Student: Which surface of the target, a thioesterase domain-containing protein from an unclassified Sphingobium, does this antibody Fv cover?

The target sequence: MTDDVSDQEWRIFDVTESGTWWDDLPAVSYRQSAADRIDFRMQPSEQSGNRLGGLHGGFLAGFAEGILGLFLTVANGLPNCVTVSLSFDYPGSGRVGLPVEGQLYLVRETGRMQFVRVVLEQEGVTLLYGNGVLRKLNLP

The starting heavy and light chains: VH: EVQLVESGGGLVQPGGSLRLSCAASGFTSDGYAVHWVRQAPGKGLEWVAVVDPEEGDTNYADSVKGRFTISADTSKNTAYLQMNSLRAEDTAVYYCSRAEYKLGGAMPYWGQGTLVTVSS VL: DIQMTQSPSSLSASVGDRVTITCRASQDIYDNLAWYQQKPGKAPKLLIYSASILQSGVPSRFSGSRSGTDFTLTISSLQPEDFATYYCQQAPFSLSPVTFGQGTKVEIK

Predicted starting complex, target first:
Amino acid sequence: MTDDVSDQEWRIFDVTESGTWWDDLPAVSYRQSAADRIDFRMQPSEQSGNRLGGLHGGFLAGFAEGILGLFLTVANGLPNCVTVSLSFDYPGSGRVGLPVEGQLYLVRETGRMQFVRVVLEQEGVTLLYGNGVLRKLNLP
Amino acid sequence: EVQLVESGGGLVQPGGSLRLSCAASGFTSDGYAVHWVRQAPGKGLEWVAVVDPEEGDTNYADSVKGRFTISADTSKNTAYLQMNSLRAEDTAVYYCSRAEYKLGGAMPYWGQGTLVTVSS
Amino acid sequence: DIQMTQSPSSLSASVGDRVTITCRASQDIYDNLAWYQQKPGKAPKLLIYSASILQSGVPSRFSGSRSGTDFTLTISSLQPEDFATYYCQQAPFSLSPVTFGQGTKVEIK
């Protein structure tokens, strides 16, 4: 990691045995490469496919929603927020058995909200891109 | 680039009042909060108060609750610290700073400080 | 409230030395920590945010790390301009109270 301007090492976010939706998400490797950018990677689960071996759009959307809060996770361990709005488009098709990479972009953060853009890619093909709006919880 | 200038410091008797101003210049589109942080002579940094100018939310250190009020006027790009019931232990250099939410609340912008002396 | 215990309170070092300063949080604060440098008569200057991310314009000899609730600021090769007082700050994502460590003064040996 000698020539990357970020210098941030990869970390693992994985929730198991919590008894919640989070248990169904694959582990994600992530790195905050700038104040407004997180790079991530994950291996789709065996249950992520459709009947033709492609990646299910619902899996991609569920994963994307699950990771929208990573900027807060870096600061607070787990997202302390609720999702207010999501918008996703699926320009390309993915395949089960190959890793998925992507980026989160922090478009704007206010005292109560985060506006986040997400992109999922596989081998140069954009699988999903979209936007999320998060509301922070437990404000003073 | 954002620049902050504090004003309003001075000498005041115990029990008196003083109003500090933090005038900002320069532009940022990033979300932020304005803090007051003080430093007594020869001592470390002590956080005092915070305001989010857009949302209006505030918070205070226990040592100043009920005596100090932080506020912001976005039309003047200025934050204020109204200090009432001043005590000798409030003597310090008062800095204003901006914390950016995207930096996890870290404070990249600071003013030069204004001295408040509370003495009989 | 979260307490930040910073150590040592002071240290003496020579140009070229590797310097480490430690800050311990009283409870888990994840990566929610910043480091500042302050020279006499000046305002603090942000060095590192989110425990380990270097602020723009800060020399690469500065680095930060986290192990649980222990945070470390490292200066890999001390330079003459690095003699200053250093503070850690617990910096939550919201308007929760902010806490600074007590400071570490780095002096010329």

Tutor: It covers a helix end around Val74 to Asn76, strands bearing Arg11, Gln32 and Arg108, the loop from Thr110 to Arg112, and the C-terminal tail. All structures and outcomes here express a prediction model's view, with nothing measured in a lab.

Numbering is sequential along each chain, and residues not marked heavy or light are the target's. Each design builds on the incumbent, the best so far.

Student: What does heavy S29L/D57S/Y101T do? Heavy Ser29 hydrogen-bonds to Arg108 through its backbone, heavy Asp57 forms a salt bridge with Arg112, and heavy Tyr101 rests against Glu109, Thr110 and Gly111.

Tutor: It is predicted to be very harmful, leaving no reliable pose. Removing both a charge partner and a broad ring may be too much, but the replacements cannot be judged separately.

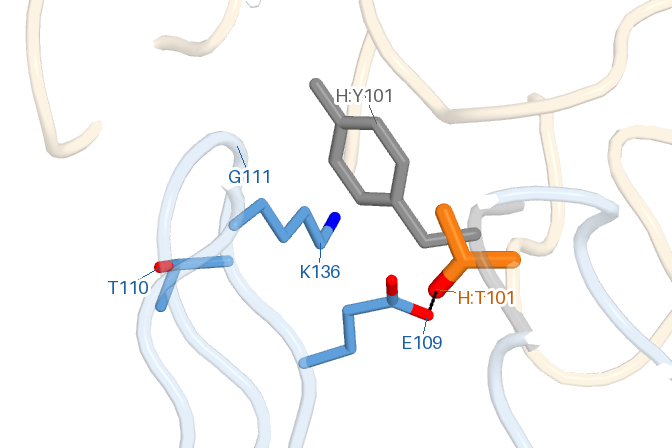
Heavy Y101T near Glu109, Thr110 and Gly111, with the old side chain gray, the new one orange and target residues blue. Dashes in these pictures mark polar contacts in a single prediction; some don't hold up in repeat predictions, and the text doesn't count them.

Student: And heavy Y101F with light S52D/S96G? Heavy Tyr101 lies on that loop, light Ser52 hydrogen-bonds to Gln8, and light Ser96 grazes Pro140.

Tutor: This is predicted to be harmless but no improvement, so the incumbent stays. Heavy Phe101 keeps the loop contacts, suggesting the hydroxyl is dispensable. Light Asp52 pairs with Arg11, while light Gly96 has no lasting contact. The pose shifts, and light Phe93 loses Asn76.

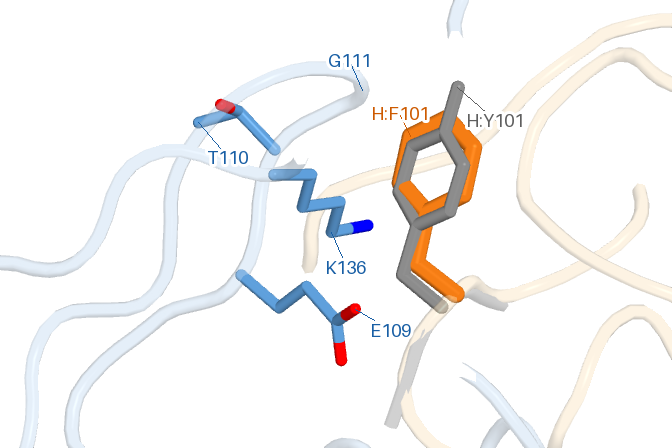
Heavy Y101F beside Glu109, Thr110 and Gly111.

Student: What about heavy E54T/L103K with light S52T? Heavy Glu54 pairs with Arg108, heavy Leu103 brushes Ala35, and light Ser52 bonds to Gln8.

Tutor: The predicted effect is strongly negative, with no trustworthy placement of the antibody. Dropping an acid and adding a lysine may suit this arginine-rich surface poorly.

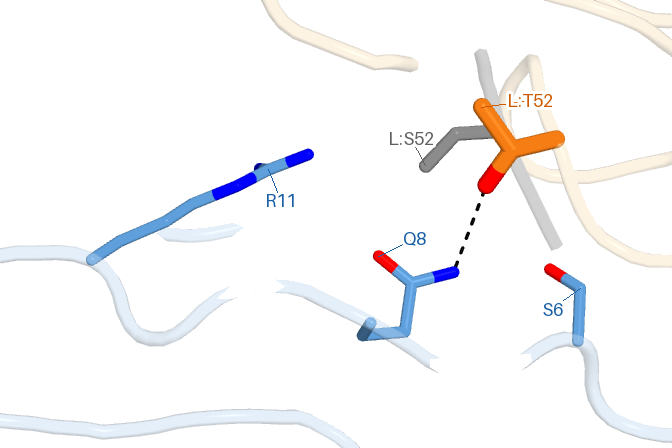
Light S52T near Ser6, Gln8 and Arg11.

Student: Suppose we take heavy L103A with light I53L/F93L. Heavy Leu103 skims Ala35, light Ile53 leans on Gln32, and light Phe93 meets Leu72 and Asn76.

Tutor: By the model, that design is far less likely to bind, and its pose is uncertain. The smaller side chains at heavy 103 and light 93 may give up useful packing.

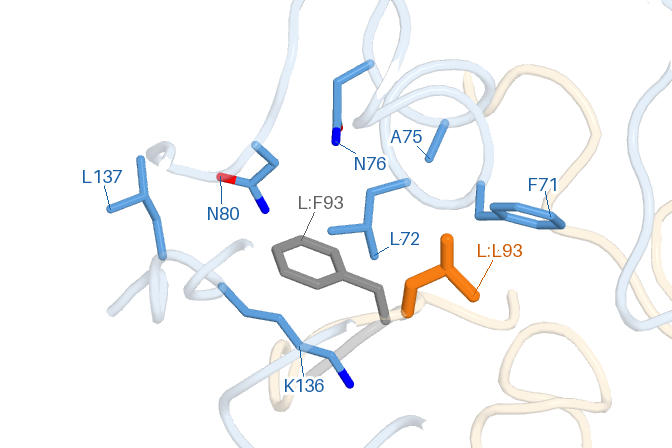
Light F93L near Leu72, Ala75 and Asn76.

Student: How does heavy Y101W with light I53V fare? The tyrosine covers Glu109 to Gly111, and the isoleucine touches Gln32.

Tutor: The pair is predicted to destabilize the complex greatly. Without a dependable structure, I can only suggest that tryptophan is too bulky or valine too short.

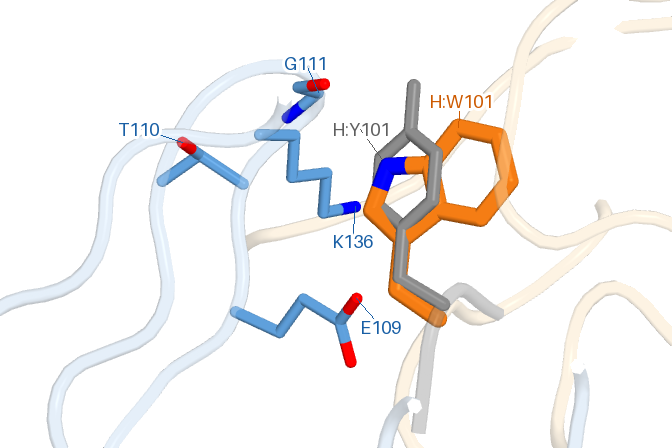
Heavy Y101W overlaid on the incumbent's pose, near Glu109, Thr110 and Gly111.

Student: What of heavy E55I alone? Heavy Glu55 lies against Arg112 and forms a salt bridge with it.

Tutor: It is predicted to bind much more weakly, and no clear pose emerges. Isoleucine probably sacrifices the charge pairing without offering the arginine anything in return.

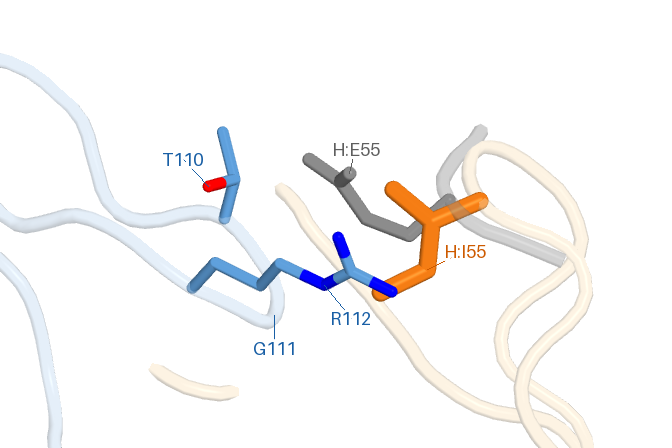
Heavy E55I beside Thr110, Gly111 and Arg112.

Student: And heavy G31E/E55F/N59I? Heavy Gly31 lightly touches Arg108 and Glu109, heavy Glu55 pairs with Arg112, and heavy Asn59 grazes Pro140.

Tutor: The predicted effect is severely negative, and the pose unresolved. The salt bridge is removed, and the new glutamate could also crowd or repel Glu109.

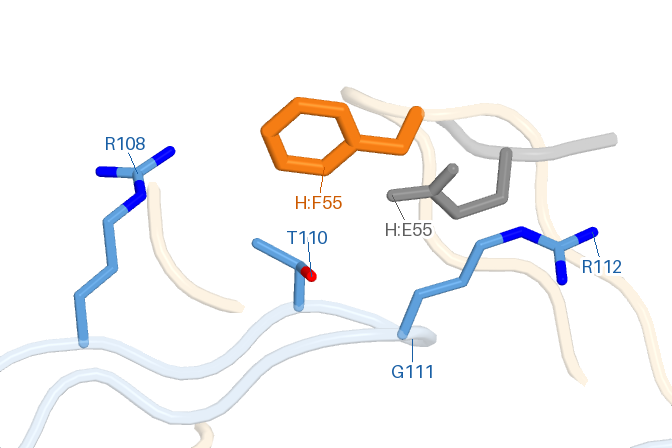
Heavy E55F near Thr110, Gly111 and Arg112.

Student: What happens with only heavy Y101T, replacing the ring on Glu109 to Gly111?

Tutor: That alone is predicted to be very harmful, with no settled pose. A small, branched threonine probably cannot cover the loop as a flat ring does. This could suffice to explain the first design's result.

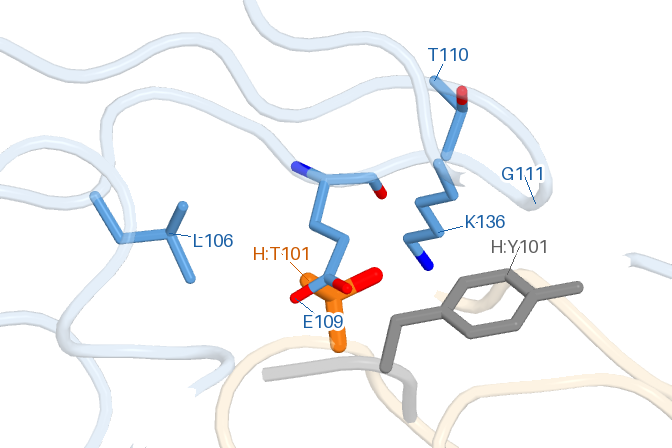
Heavy Y101T overlaid on the incumbent's pose, near Glu109, Thr110 and Gly111.

Student: How about heavy G31L with light Y30F/N32H? Heavy Gly31 brushes Arg108 and Glu109, light Tyr30 rests on Gly77, and light Asn32 grazes Ala75.

Tutor: The model makes binding far less likely and finds no convincing arrangement. Leucine and histidine add bulk where room may be scarce, though the lost hydroxyl could matter too.

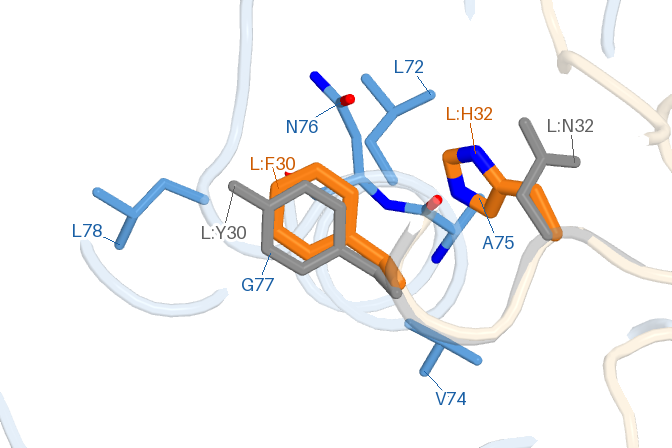
Light Y30F/N32H overlaid on the incumbent's pose, near Ala75, Asn76 and Gly77.

Student: Consider heavy E55R/Y101K, replacing Arg112's glutamate partner and the ring on the neighbouring loop residues.

Tutor: These replacements are predicted to destabilize the complex badly, leaving its geometry uncertain. Arginine facing Arg112 likely turns attraction into repulsion, and lysine lacks the ring's flat face.

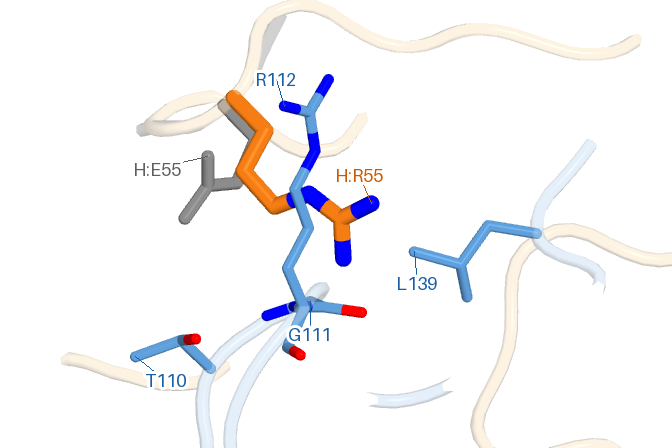
Heavy E55R overlaid on the incumbent's pose, near Thr110, Gly111 and Arg112.

Student: What about light N32G, where the asparagine only brushes Ala75?

Tutor: It is predicted to be helpful and becomes the incumbent. Light Gly32 makes a backbone-to-backbone hydrogen bond with Val74, and light Ile53 gains Ala34, although heavy Glu54 loses its salt bridge to Arg108. Removing the side chain probably lets the loop settle closer to the helix end.

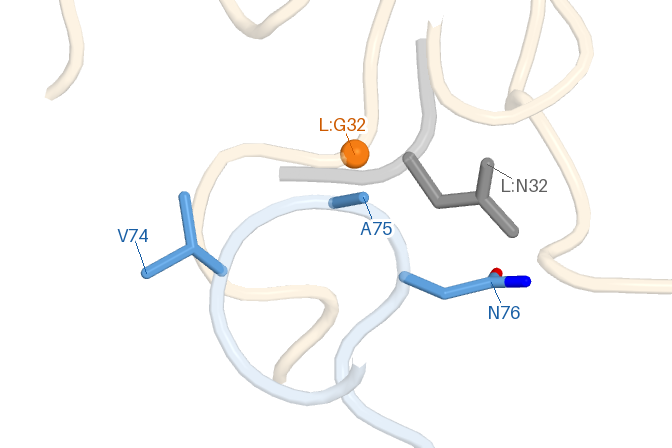
Light N32G beside Val74, Ala75 and Asn76.

Student: From there, what does heavy S29V/Y101R do? The serine's backbone bonds to Arg108, and the tyrosine still covers Glu109 to Gly111.

Tutor: The design is predicted to bind far more weakly, with no reliable pose. Arginine might seem a partner for Glu109, but this site appears to need a suitably sized ring. The valine may share the blame.

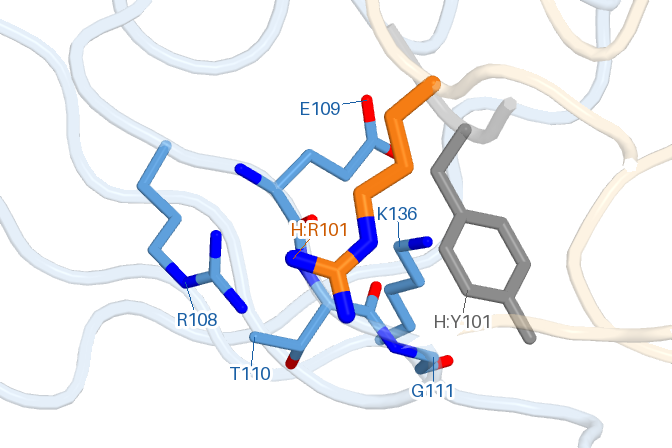
Heavy Y101R overlaid on the incumbent's pose, near Arg108, Glu109 and Thr110.

Student: And heavy E55Y with light I53L? Heavy Glu55 pairs with Arg112, while light Ile53 touches Gln32 and Ala34.

Tutor: The predicted effect is positive, and both carry forward. Heavy Tyr55 hydrogen-bonds to Thr110 and lies across Thr110, Gly111 and Arg112, while light Leu53 keeps the isoleucine's contacts. Broad packing plus a polar anchor may outweigh the lost salt bridge, though neither replacement is isolated.

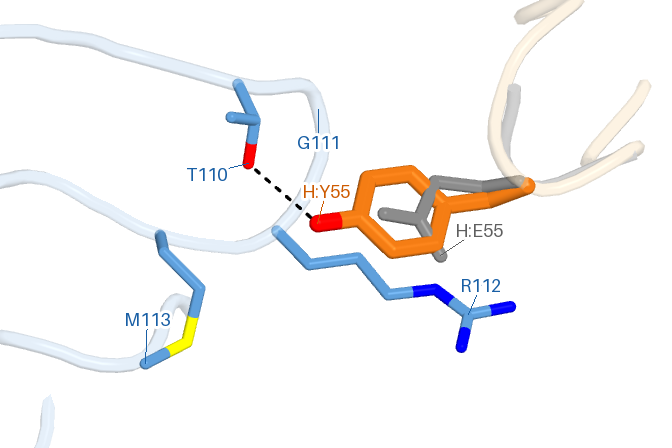
Heavy E55Y near Thr110, Gly111 and Arg112.

Student: What if light Leu53, on Gln32 and Ala34, undergoes L53Y?

Tutor: That is predicted to be harmful, so leucine stays. The tyrosine only grazes Gln32 and Ser33 and loses Ala34. A long, rigid ring seems to fit this strand less snugly.

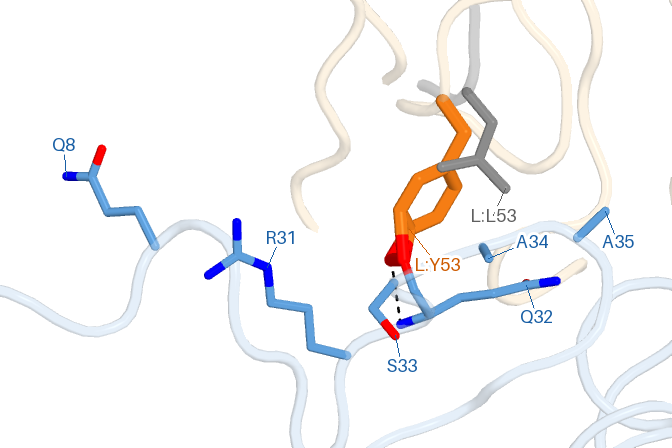
Light L53Y beside Gln32, Ser33 and Ala34.

Student: How does heavy G105N with light P92L/F93Y fare? Heavy Gly105 and light Pro92 have no lasting target contact, and light Phe93 now touches Leu72, Asn76, Glu109 and Lys136.

Tutor: The combination is predicted to stabilize the complex and becomes the incumbent. Light Leu92 hydrogen-bonds to Asn76 through its backbone, light Tyr93 sits against Asn76 and Asn138, and light Ser94 gains a hydrogen bond to Lys136. Replacing proline frees a backbone NH and may let the loop reshape, but credit cannot be assigned. Contacts reveal no role for heavy Asn105.

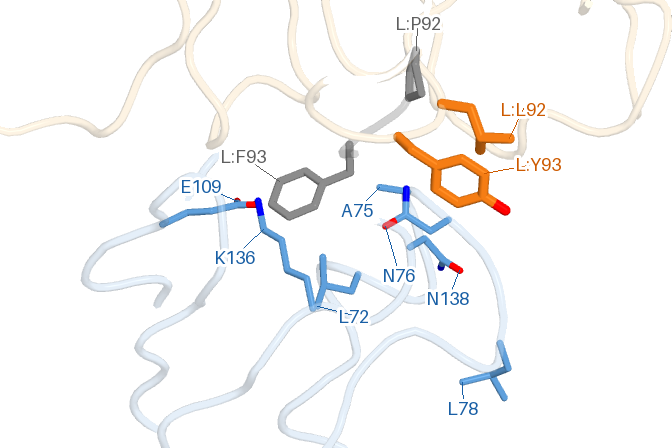
Light P92L/F93Y near Asn76, Lys136 and Asn138.

Student: And heavy S29G/Y55F with light Y93F? Heavy Ser29 bonds to Arg108, heavy Tyr55 bonds to Thr110 and covers its loop, and light Tyr93 touches Asn76 and Asn138.

Tutor: By the model this is less likely to bind, so the incumbent stands. Heavy Gly29 loses Arg108, and heavy Phe55 retains packing on Thr110 and Arg112 but loses Gly111 and the hydrogen bond. Light Phe93 keeps the tyrosine's contacts. Heavy Asp30 and heavy Glu54 gain salt bridges to Arg108, which apparently do not compensate.

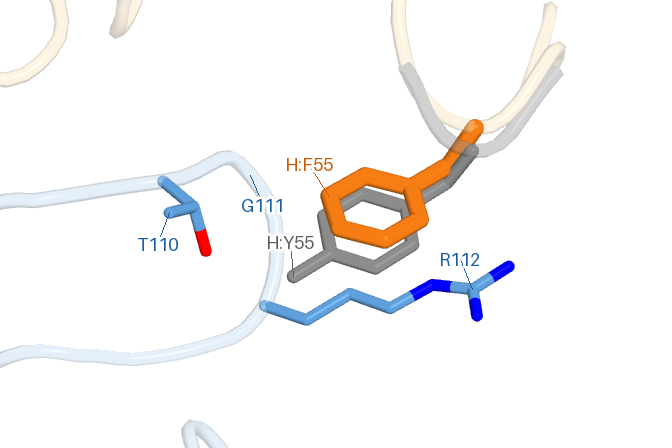
Heavy Y55F near Thr110, Gly111 and Arg112.

Student: Which design is best overall?

Tutor: The one carrying heavy E55Y/G105N and light N32G/I53L/P92L/F93Y. It is predicted to bind far more tightly than the start, with a confidently modelled interface.

Its sequences: VH: EVQLVESGGGLVQPGGSLRLSCAASGFTSDGYAVHWVRQAPGKGLEWVAVVDPEYGDTNYADSVKGRFTISADTSKNTAYLQMNSLRAEDTAVYYCSRAEYKLGNAMPYWGQGTLVTVSS VL: DIQMTQSPSSLSASVGDRVTITCRASQDIYDGLAWYQQKPGKAPKLLIYSASLLQSGVPSRFSGSRSGTDFTLTISSLQPEDFATYYCQQALYSLSPVTFGQGTKVEIK

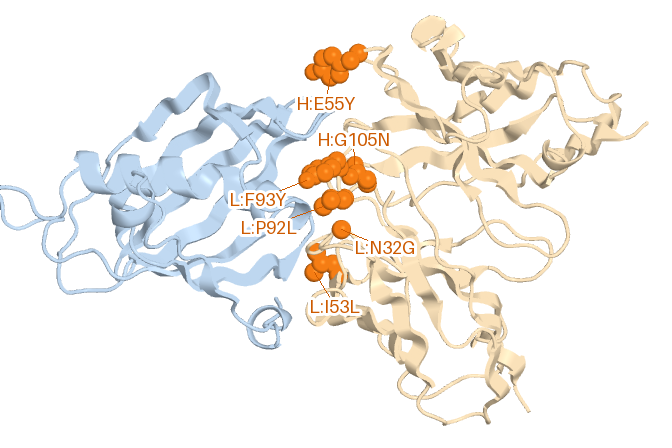
The final complex, with the target pale blue, the binder pale orange and side chains that differ from the start as orange spheres.

Student: So what does this target want from a binder?

Tutor: The predictions favor rings against the stretch from Glu109 to Arg112: tyrosine, or perhaps phenylalanine, at heavy 101, and tyrosine at heavy 55, where it also bonds to Thr110. The target's arginines are met by heavy Asp57 at Arg112, light Asp31 at Arg11, and heavy Ser29's backbone at Arg108.

Around Val74 to Gly77, they favor close backbone contact, with glycine at light 32, leucine at light 92, and rings at light 30 and 93. A compact aliphatic side chain at light 53 suits Gln32 and Ala34, while light Tyr49, Ser94 and Leu95 hold Ala35, Lys136 and Pro140.

They disfavor threonine at heavy 101, isoleucine at heavy 55 and tyrosine at light 53. Added positive charge and bulk at heavy 31 also look risky, though those appear only alongside other replacements.